# Replacements in a minibinder against a DUF6933 domain

The surface covered by the binder combined helices bearing charged, polar and aromatic side chains with loops that offered leucine, proline and further aromatic rings, including a stretch near the C-terminus. It belonged to a DUF6933 domain-containing protein from unclassified Candidatus Omnitrophota.

Target sequence: MLLRCTKKLLKELGLANSHLVDDIADESTLGEWYANLFFVQHQKCIIFTNARTLFTFISFHVSRAEIRSNLDKLFRRELGRILLEEDFDGALIQRLVNECSRLQFARTKDRSILGIMVDHVKNIKWTVMRYGGLVEASYSRIIKQLNRTPFLTQEFTYSIEELRRVLGIRFSTSSHPPSFITQLRTF

Starting binder: MLEIDPRQALFKIVRNTKRGRYIAYVYMLKLPGKPEPNQVFFVERNGRLIRIHYEDGTFERIQ

The predicted pose of the binder on its target:
Amino acid sequence: MLLRCTKKLLKELGLANSHLVDDIADESTLGEWYANLFFVQHQKCIIFTNARTLFTFISFHVSRAEIRSNLDKLFRRELGRILLEEDFDGALIQRLVNECSRLQFARTKDRSILGIMVDHVKNIKWTVMRYGGLVEASYSRIIKQLNRTPFLTQEFTYSIEELRRVLGIRFSTSSHPPSFITQLRTF
Amino acid sequence: MLEIDPRQALFKIVRNTKRGRYIAYVYMLKLPGKPEPNQVFFVERNGRLIRIHYEDGTFERIQ
């Protein structure tokens, strides 16, 4: 599975240019992922965004040692966790996670994906402040909210919906006519 | 009546497209029937409100 890392993350990994691949066939179901290093409340974190679906998850509170020695295990564990919390089937989760057993590293290419990831990191920083800090009990809610952030320019509304579509999972778009929407229309 | 001050948004997302300039203003709001404040996205196109998106992934089209 191909992981396209920012310069900041590649430096943290300790990878020289000679260890990077350029173009390889990625036969995984979801294709390649983008990854970036970021900090919130002095805690080192990694954001992972799928290039096809824009589905996103985070490894919160990671060490340099975990990044350098166990990034593949971190990726698989956190992907499996969020897919379980999104109510995906266990057999499907196991198949998707097993496709991520070996990471191959490349440079980033698509600036629009990077821009989305920057916006996500901004959201995370504000959300963490509103929860009173980075606490493990909030991790799932943070990730779920990121995957329900409306895309302004995509044909799909949310990355969770596109993920379900790519995986062939039936879903329905929910809408509510709440009473406070009437209040907004008086503007 | 819910009145929204753009200066009170946590942050905004701006996208310039062929269809116009989109801005999503993001708030933490206390909603009826919710025990805690939720994220709410007010999406404008060319300065006109077109959609409201809620933390649970539901939304309403205004136009």

The binder had 63 residues and five strands, and residues numbered above 63 here are the target's. At the start, binder F11 lay against target K122, N123 and W126, while I13, Y22, A24 and V43 gathered around target L152. Binder R15 formed a salt bridge with D119, and E36 and E55 formed salt bridges with R141.

All structures and binding changes were computed, and none was checked by experiment. Each trial began from the running best.

## 1. R51→L

The predicted interaction of the R51→L variant was far weaker than that of the running best, the starting design. R51, on strand 4, had only grazed target F151 and L152, and the variant could not be placed reliably on the target. Such light contacts did not explain so large a loss.

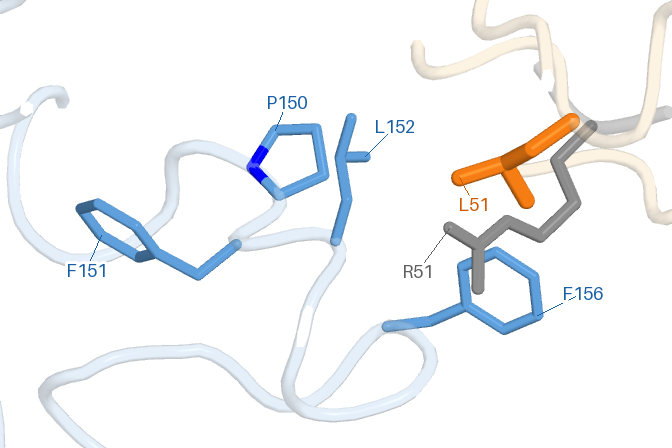
R51→L near target P150, F151, L152 and F156, with the old side chain gray, the new one orange and target residues blue. Here and below, any dashes link polar atoms that lie close in one sampled model; the discussion ignores those that don't recur across predictions.

## 2. E3→D

The E3→D variant was expected to bind about as well as the running best and was not kept. Loop residue E3 had rested on target F187, whereas the shorter aspartate found no lasting partner. Binder R51 gained contact with E155 and T17 left T153. The glutamate's contact therefore seemed dispensable.

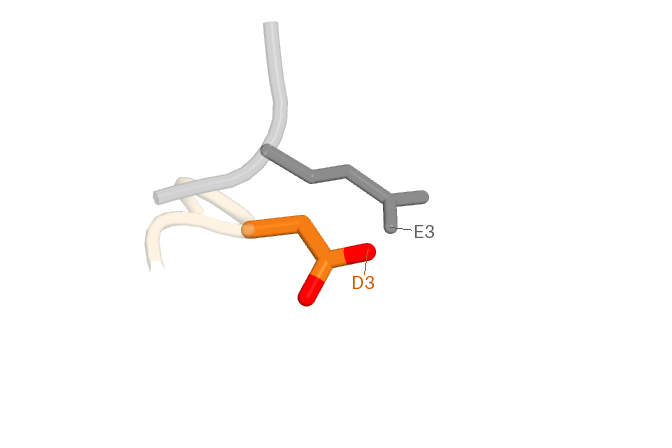
E3→D, with the old binder laid onto the new pose and no target residue close enough to draw.

## 3. D56→V

With D56→V in the binder, predicted binding went down sharply. Loop residue D56 had sat at the fringe of target R148 and H176, and the variant had no dependable bound arrangement. Aspartate often suits tight turns better than branched valine, so the replacement may have distorted the loop between the interface residues E55 and G57.

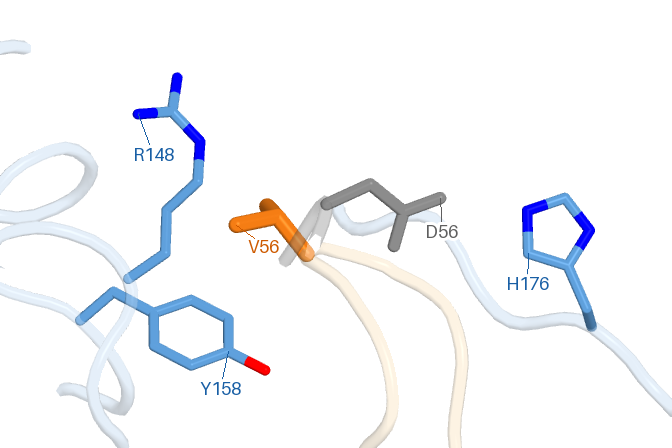
D56→V, with the variant laid onto the earlier design's pose, near target R148, Y158 and H176.

## 4. R19→N

Predicted affinity after R19→N stood above that of the running best, and the replacement was carried forward. Neither side chain at this loop position held a steady target contact. Elsewhere, binder E60 settled against S179 and T17 lost T153, so the benefit may have come indirectly from a shift in seating.

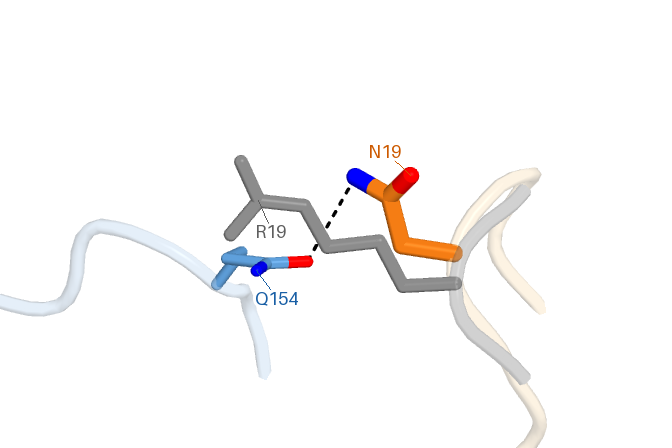
R19→N beside target Q154.

## 5. I62→S

For I62→S, modelled binding deteriorated versus the running best. I62, near the binder's C-terminus, had brushed target I181, which serine did not. The backbone hydrogen bond from binder P37 to R141 also disappeared. Even a marginal hydrophobic contact may have helped hold the binder in position.

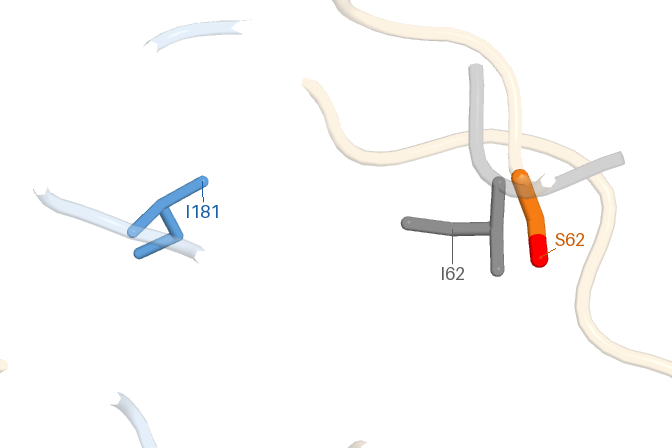
I62→S beside target I181.

## 6. P32→L

The computed interaction of the P32→L variant lost much of its strength against the running best. Loop residue P32 had lightly touched target Q183 and F187, and leucine only skimmed S179. Binder V43 gained F156 and Y54 gained H176, while E60 lost its packing against S179. Proline's restraint on the loop probably mattered more than its own contacts.

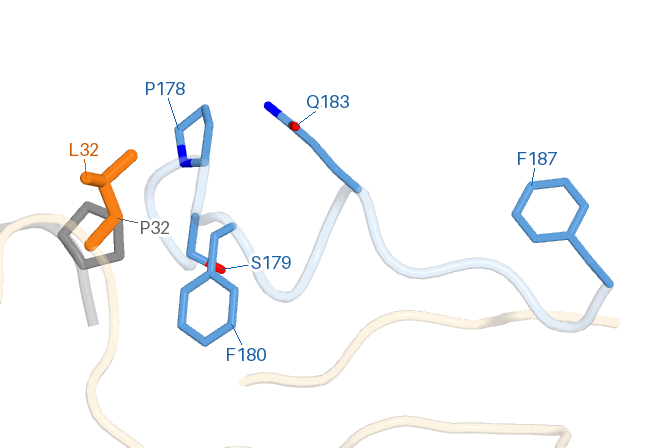
P32→L near target S179, F180, Q183 and F187.

## 7. R15→Q/F59→M

The R15→Q/F59→M variant was expected to bind far less tightly than the running best. R15, on strand 1, had paired with target D119, and F59, on strand 5, had leaned on S174. No trustworthy placement emerged for the variant. Neutral glutamine cannot form a salt bridge, a plausible cause, but the effects of the two replacements could not be separated.

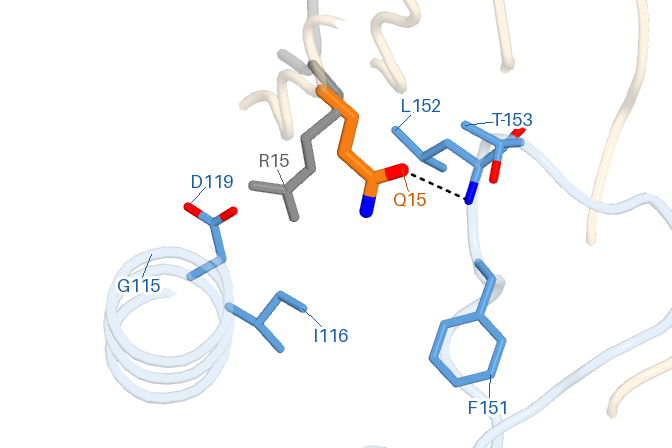
R15→Q near target I116, D119, L152 and T153.

## 8. R15→Y

Making R15→Y sent predicted binding steeply down. Tyrosine lay against target F151 and L152, and binder V43 picked up F156, but the salt bridge to D119 was gone. This single replacement suggested that added aromatic packing could not substitute for a positive charge opposite the target's aspartate.

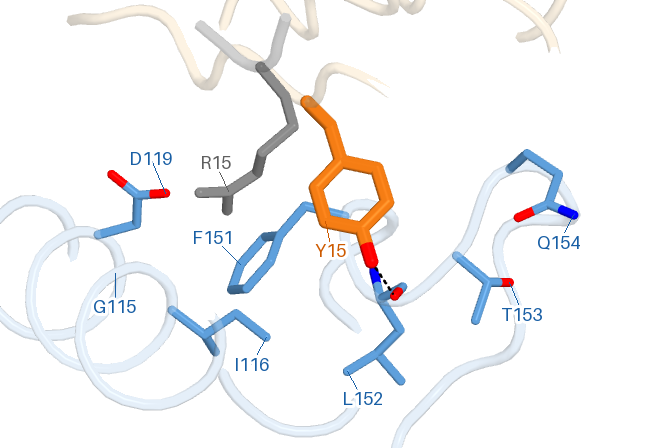
R15→Y near target D119, F151, L152 and T153.

## 9. E60→I

Computed affinity after E60→I stood below that of the running best. E60, on strand 5, had nestled against target P178, S179 and F180 and hydrogen-bonded to the backbone of S179 and F180. Isoleucine made only glancing contact with P177 and I181. Its side chain cannot accept hydrogen bonds, which likely accounted for the decline.

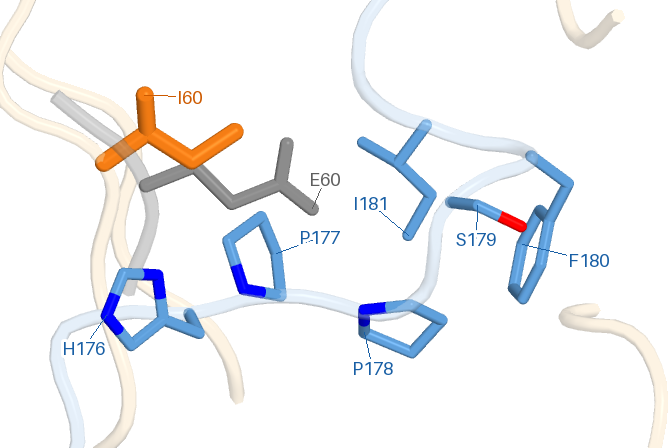
E60→I beside the target loop from H176 to I181.

## 10. F11→W/R61→F

With F11→W/R61→F, predicted binding deteriorated greatly versus the running best. On strand 1, tryptophan retained the contacts of F11 with target N123 and W126 and added K122, while binder I4 gained F187. Position 61, on strand 5, had no stable target partner before or after. The contacts did not explain the loss, and neither replacement could be blamed alone.

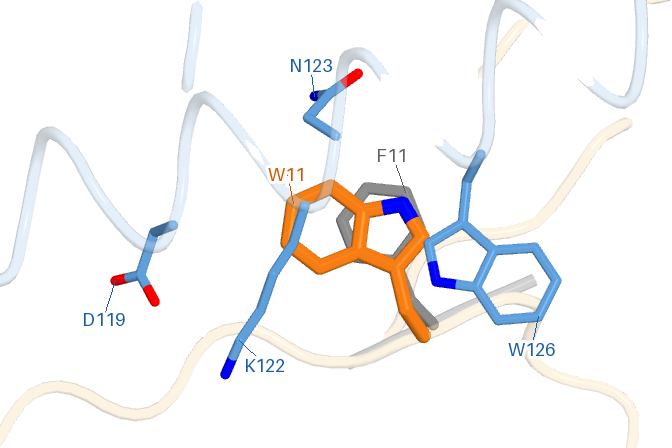
F11→W near target D119, K122, N123 and W126.

## 11. E60→M

The modelled interaction of the E60→M variant lost strength against the running best. Methionine kept none of the glutamate's packing or hydrogen bonds along target P178 to F180. Binder F59 also left S174, although R15 gained I116. Both a branched and a flexible hydrophobic residue had now fallen short, suggesting that this target loop preferred a hydrogen-bond acceptor.

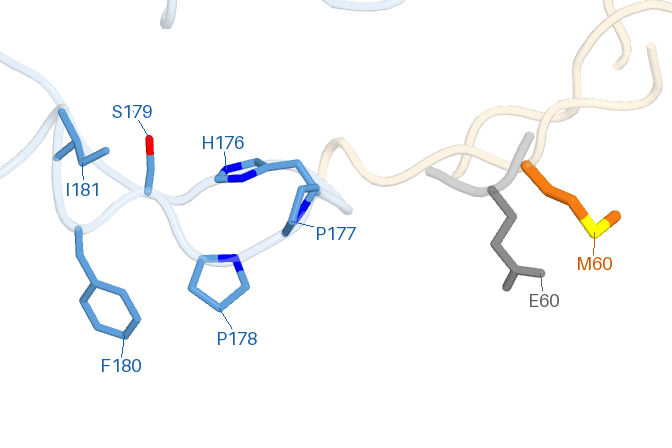
E60→M beside the target loop from H176 to I181.

## 12. V26→A

The V26→A variant was predicted to bind more tightly than the running best and took its place. Neither residue at this strand 2 position engaged the target steadily. However, binder Y22 gained packing and a hydrogen bond to the backbone of Q154, and R51 bonded to the backbone of T153, while E60 lost its packing on S179. The smaller side chain may have let the sheet settle differently against the target.

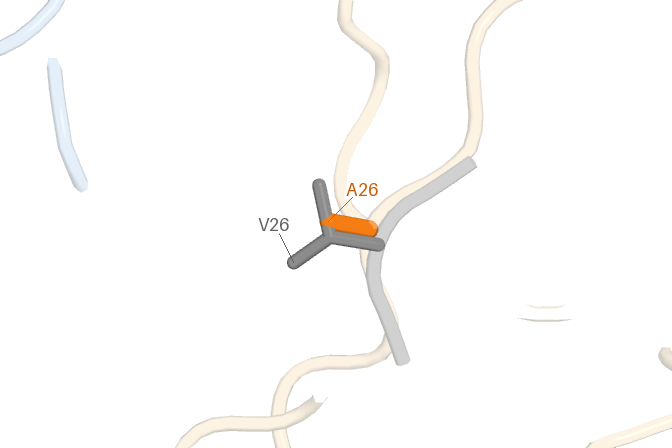
V26→A, with no target residue close enough to draw.

## 13. K12→E/F41→Y

When K12→E/F41→Y was made, computed binding dropped far below the running best. Position 12, on strand 1, stayed at the edge of target K122. On strand 3, F41 had covered T149 and P150, whereas tyrosine kept P150 and hydrogen-bonded to N123. Binder Y22 lost its packing on Q154, and R51 lost its bonds to the T153 and Q154 backbone. Accommodating the hydroxyl may have displaced the sheet, though the charge reversal could also have contributed.

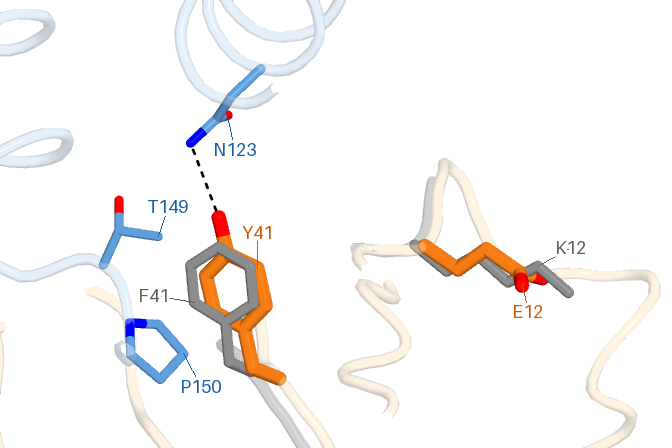
K12→E/F41→Y, with target N123, T149 and P150.

## 14. L10→P/E44→F

Predicted affinity after L10→P/E44→F stood above that of the running best, and both replacements were carried forward. Loop residue L10 had rested on target R130, while proline only grazed W126. Position 44, on strand 3, had no persistent target contact in either form.

Binder Q8 now met R130, the A9 backbone hydrogen-bonded to W126, and N19 hydrogen-bonded to Q154. In exchange, I13 left D119, and Y22 lost T153 and its bond to the Q154 backbone. Proline may have shaped the loop so that its neighbours engaged the helix, but neither replacement was tested alone.

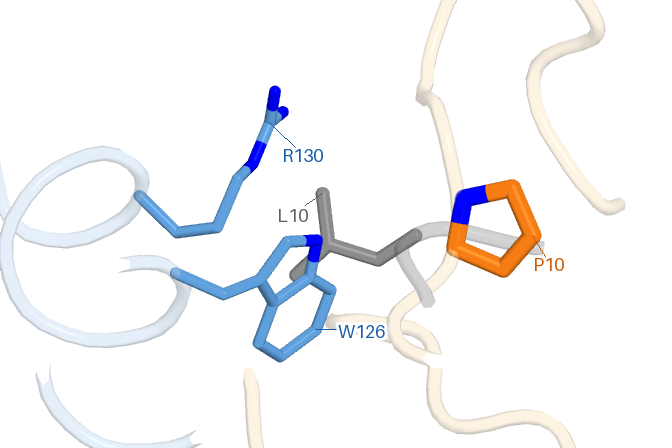
L10→P near target W126 and R130.

## 15. F41→L

For F41→L, modelled binding held about steady versus the running best, and F41 was retained. Leucine kept target P150 but lost T149, and binder E60 gained I181. A smaller hydrophobic side chain apparently sufficed against the target's proline.

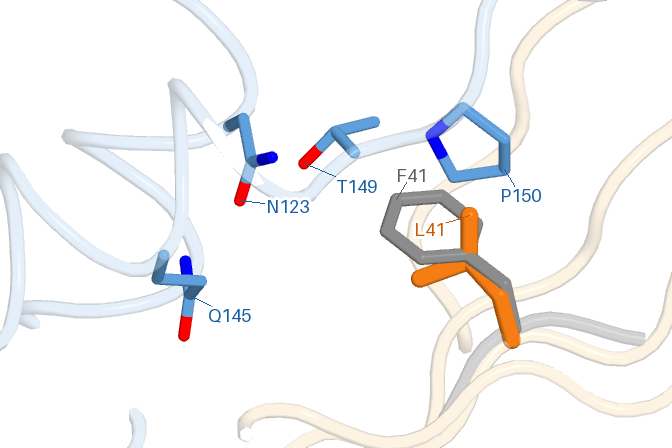
F41→L near target N123, Q145, T149 and P150.

## 16. G57→S

The predicted interaction of the G57→S variant weakened greatly against the running best. The backbone of G57, on strand 5, had hydrogen-bonded to target Y158, and serine held no lasting contact. Binder I13 lost L152 and N19 lost Q154, although Y54 gained P178. Glycine allows backbone angles that are costly for other residues, and the bond to Y158 may have depended on them.

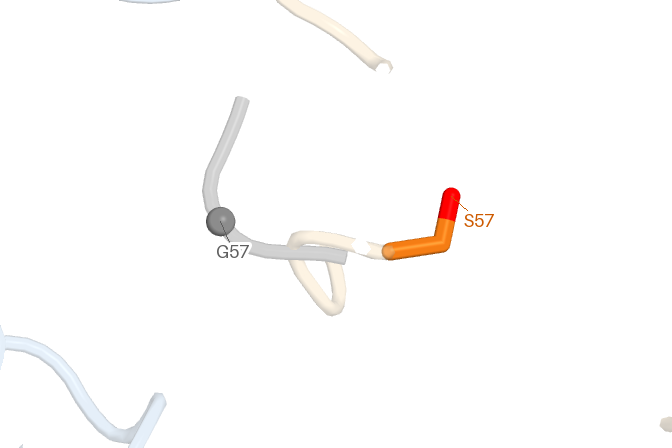
G57→S, with the old binder laid onto the new pose and no target residue near enough to show.

## 17. D5→P

The D5→P variant was expected to bind about as well as the running best and was not adopted. Neither residue had a steady target partner, so this loop position seemed to tolerate both stiffening and loss of charge.

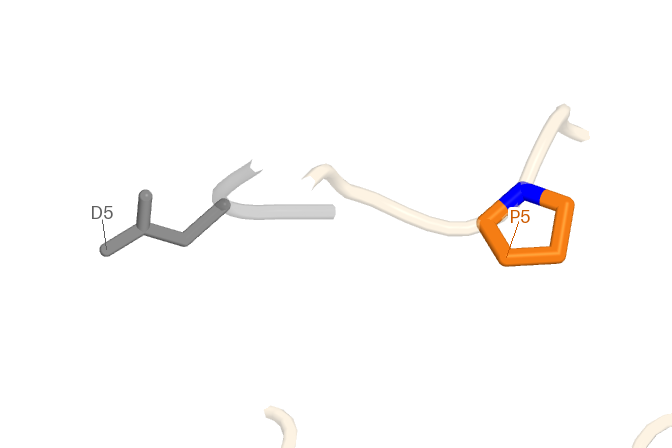
D5→P, with the old binder laid onto the new pose and no target residue within drawing range.

## 18. E36→K

With E36→K, predicted binding stayed roughly put, and E36 was retained. This loop glutamate, salt-bridged to target R141 at the start, by now only brushed it. Lysine put a like charge near R141, and binder N19 lost its packing on Q154. Its flexibility may have kept the repulsion mild.

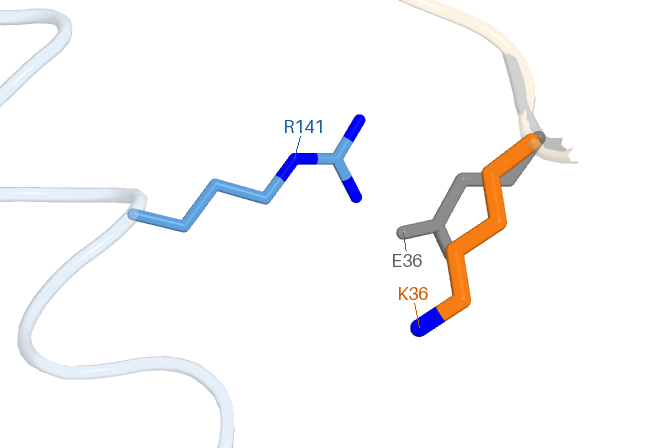
E36→K beside target R141.

## The overall best

The best design came from trial 14 and carried L10→P/R19→N/V26→A/E44→F. It was predicted to bind far better than the start, with a confidently modelled interface.

Final binder: MLEIDPRQAPFKIVRNTKNGRYIAYAYMLKLPGKPEPNQVFFVFRNGRLIRIHYEDGTFERIQ

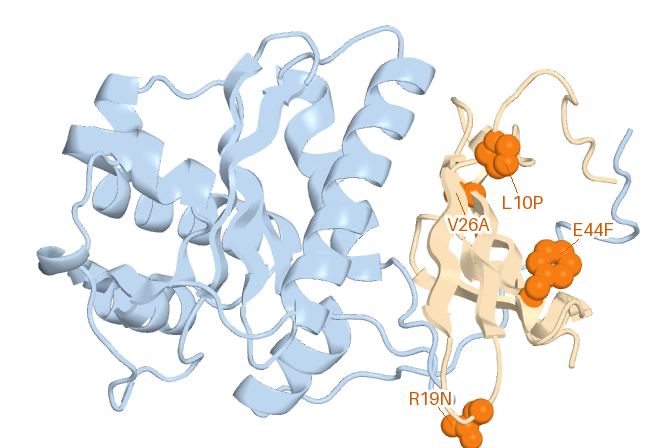
The whole final complex, with the target pale blue, the binder pale orange and side chains that differ from the start as orange spheres.

## What this target wants from a binder

The predictions favored hydrophobic patches held in register by polar contacts. In the final model, binder F11, A26 and M28 covered target W126, while I13, Y22, A24 and V43 surrounded L152. Binder F41 and H53 met P150, and L31, F42, I52 and Y54 lay along the target's C-terminal stretch. Binder Q39 hydrogen-bonded to N123, T127 and Q145, and E55 paired with R141. Most of these positions were never varied, so their roles rested on the model alone.

Among the binder positions tested, the predictions favored arginine at 15 opposite D119, glycine at 57 for the bond to Y158, and glutamate over hydrophobic residues at 60. Either phenylalanine or leucine served at 41. They also favored small alanine at 26, asparagine at 19, and P10 together with F44, gains that seemed to arise largely through contacts elsewhere.

The predictions argued against trading the D119 salt bridge for aromatic packing, and against the pairs F11→W/R61→F and K12→E/F41→Y. They also warned against treating light contact as freedom to change a residue. Binder positions 3, 5 and 36 tolerated the replacements tried, but those at P32, R51, D56 and I62 all lowered predicted binding.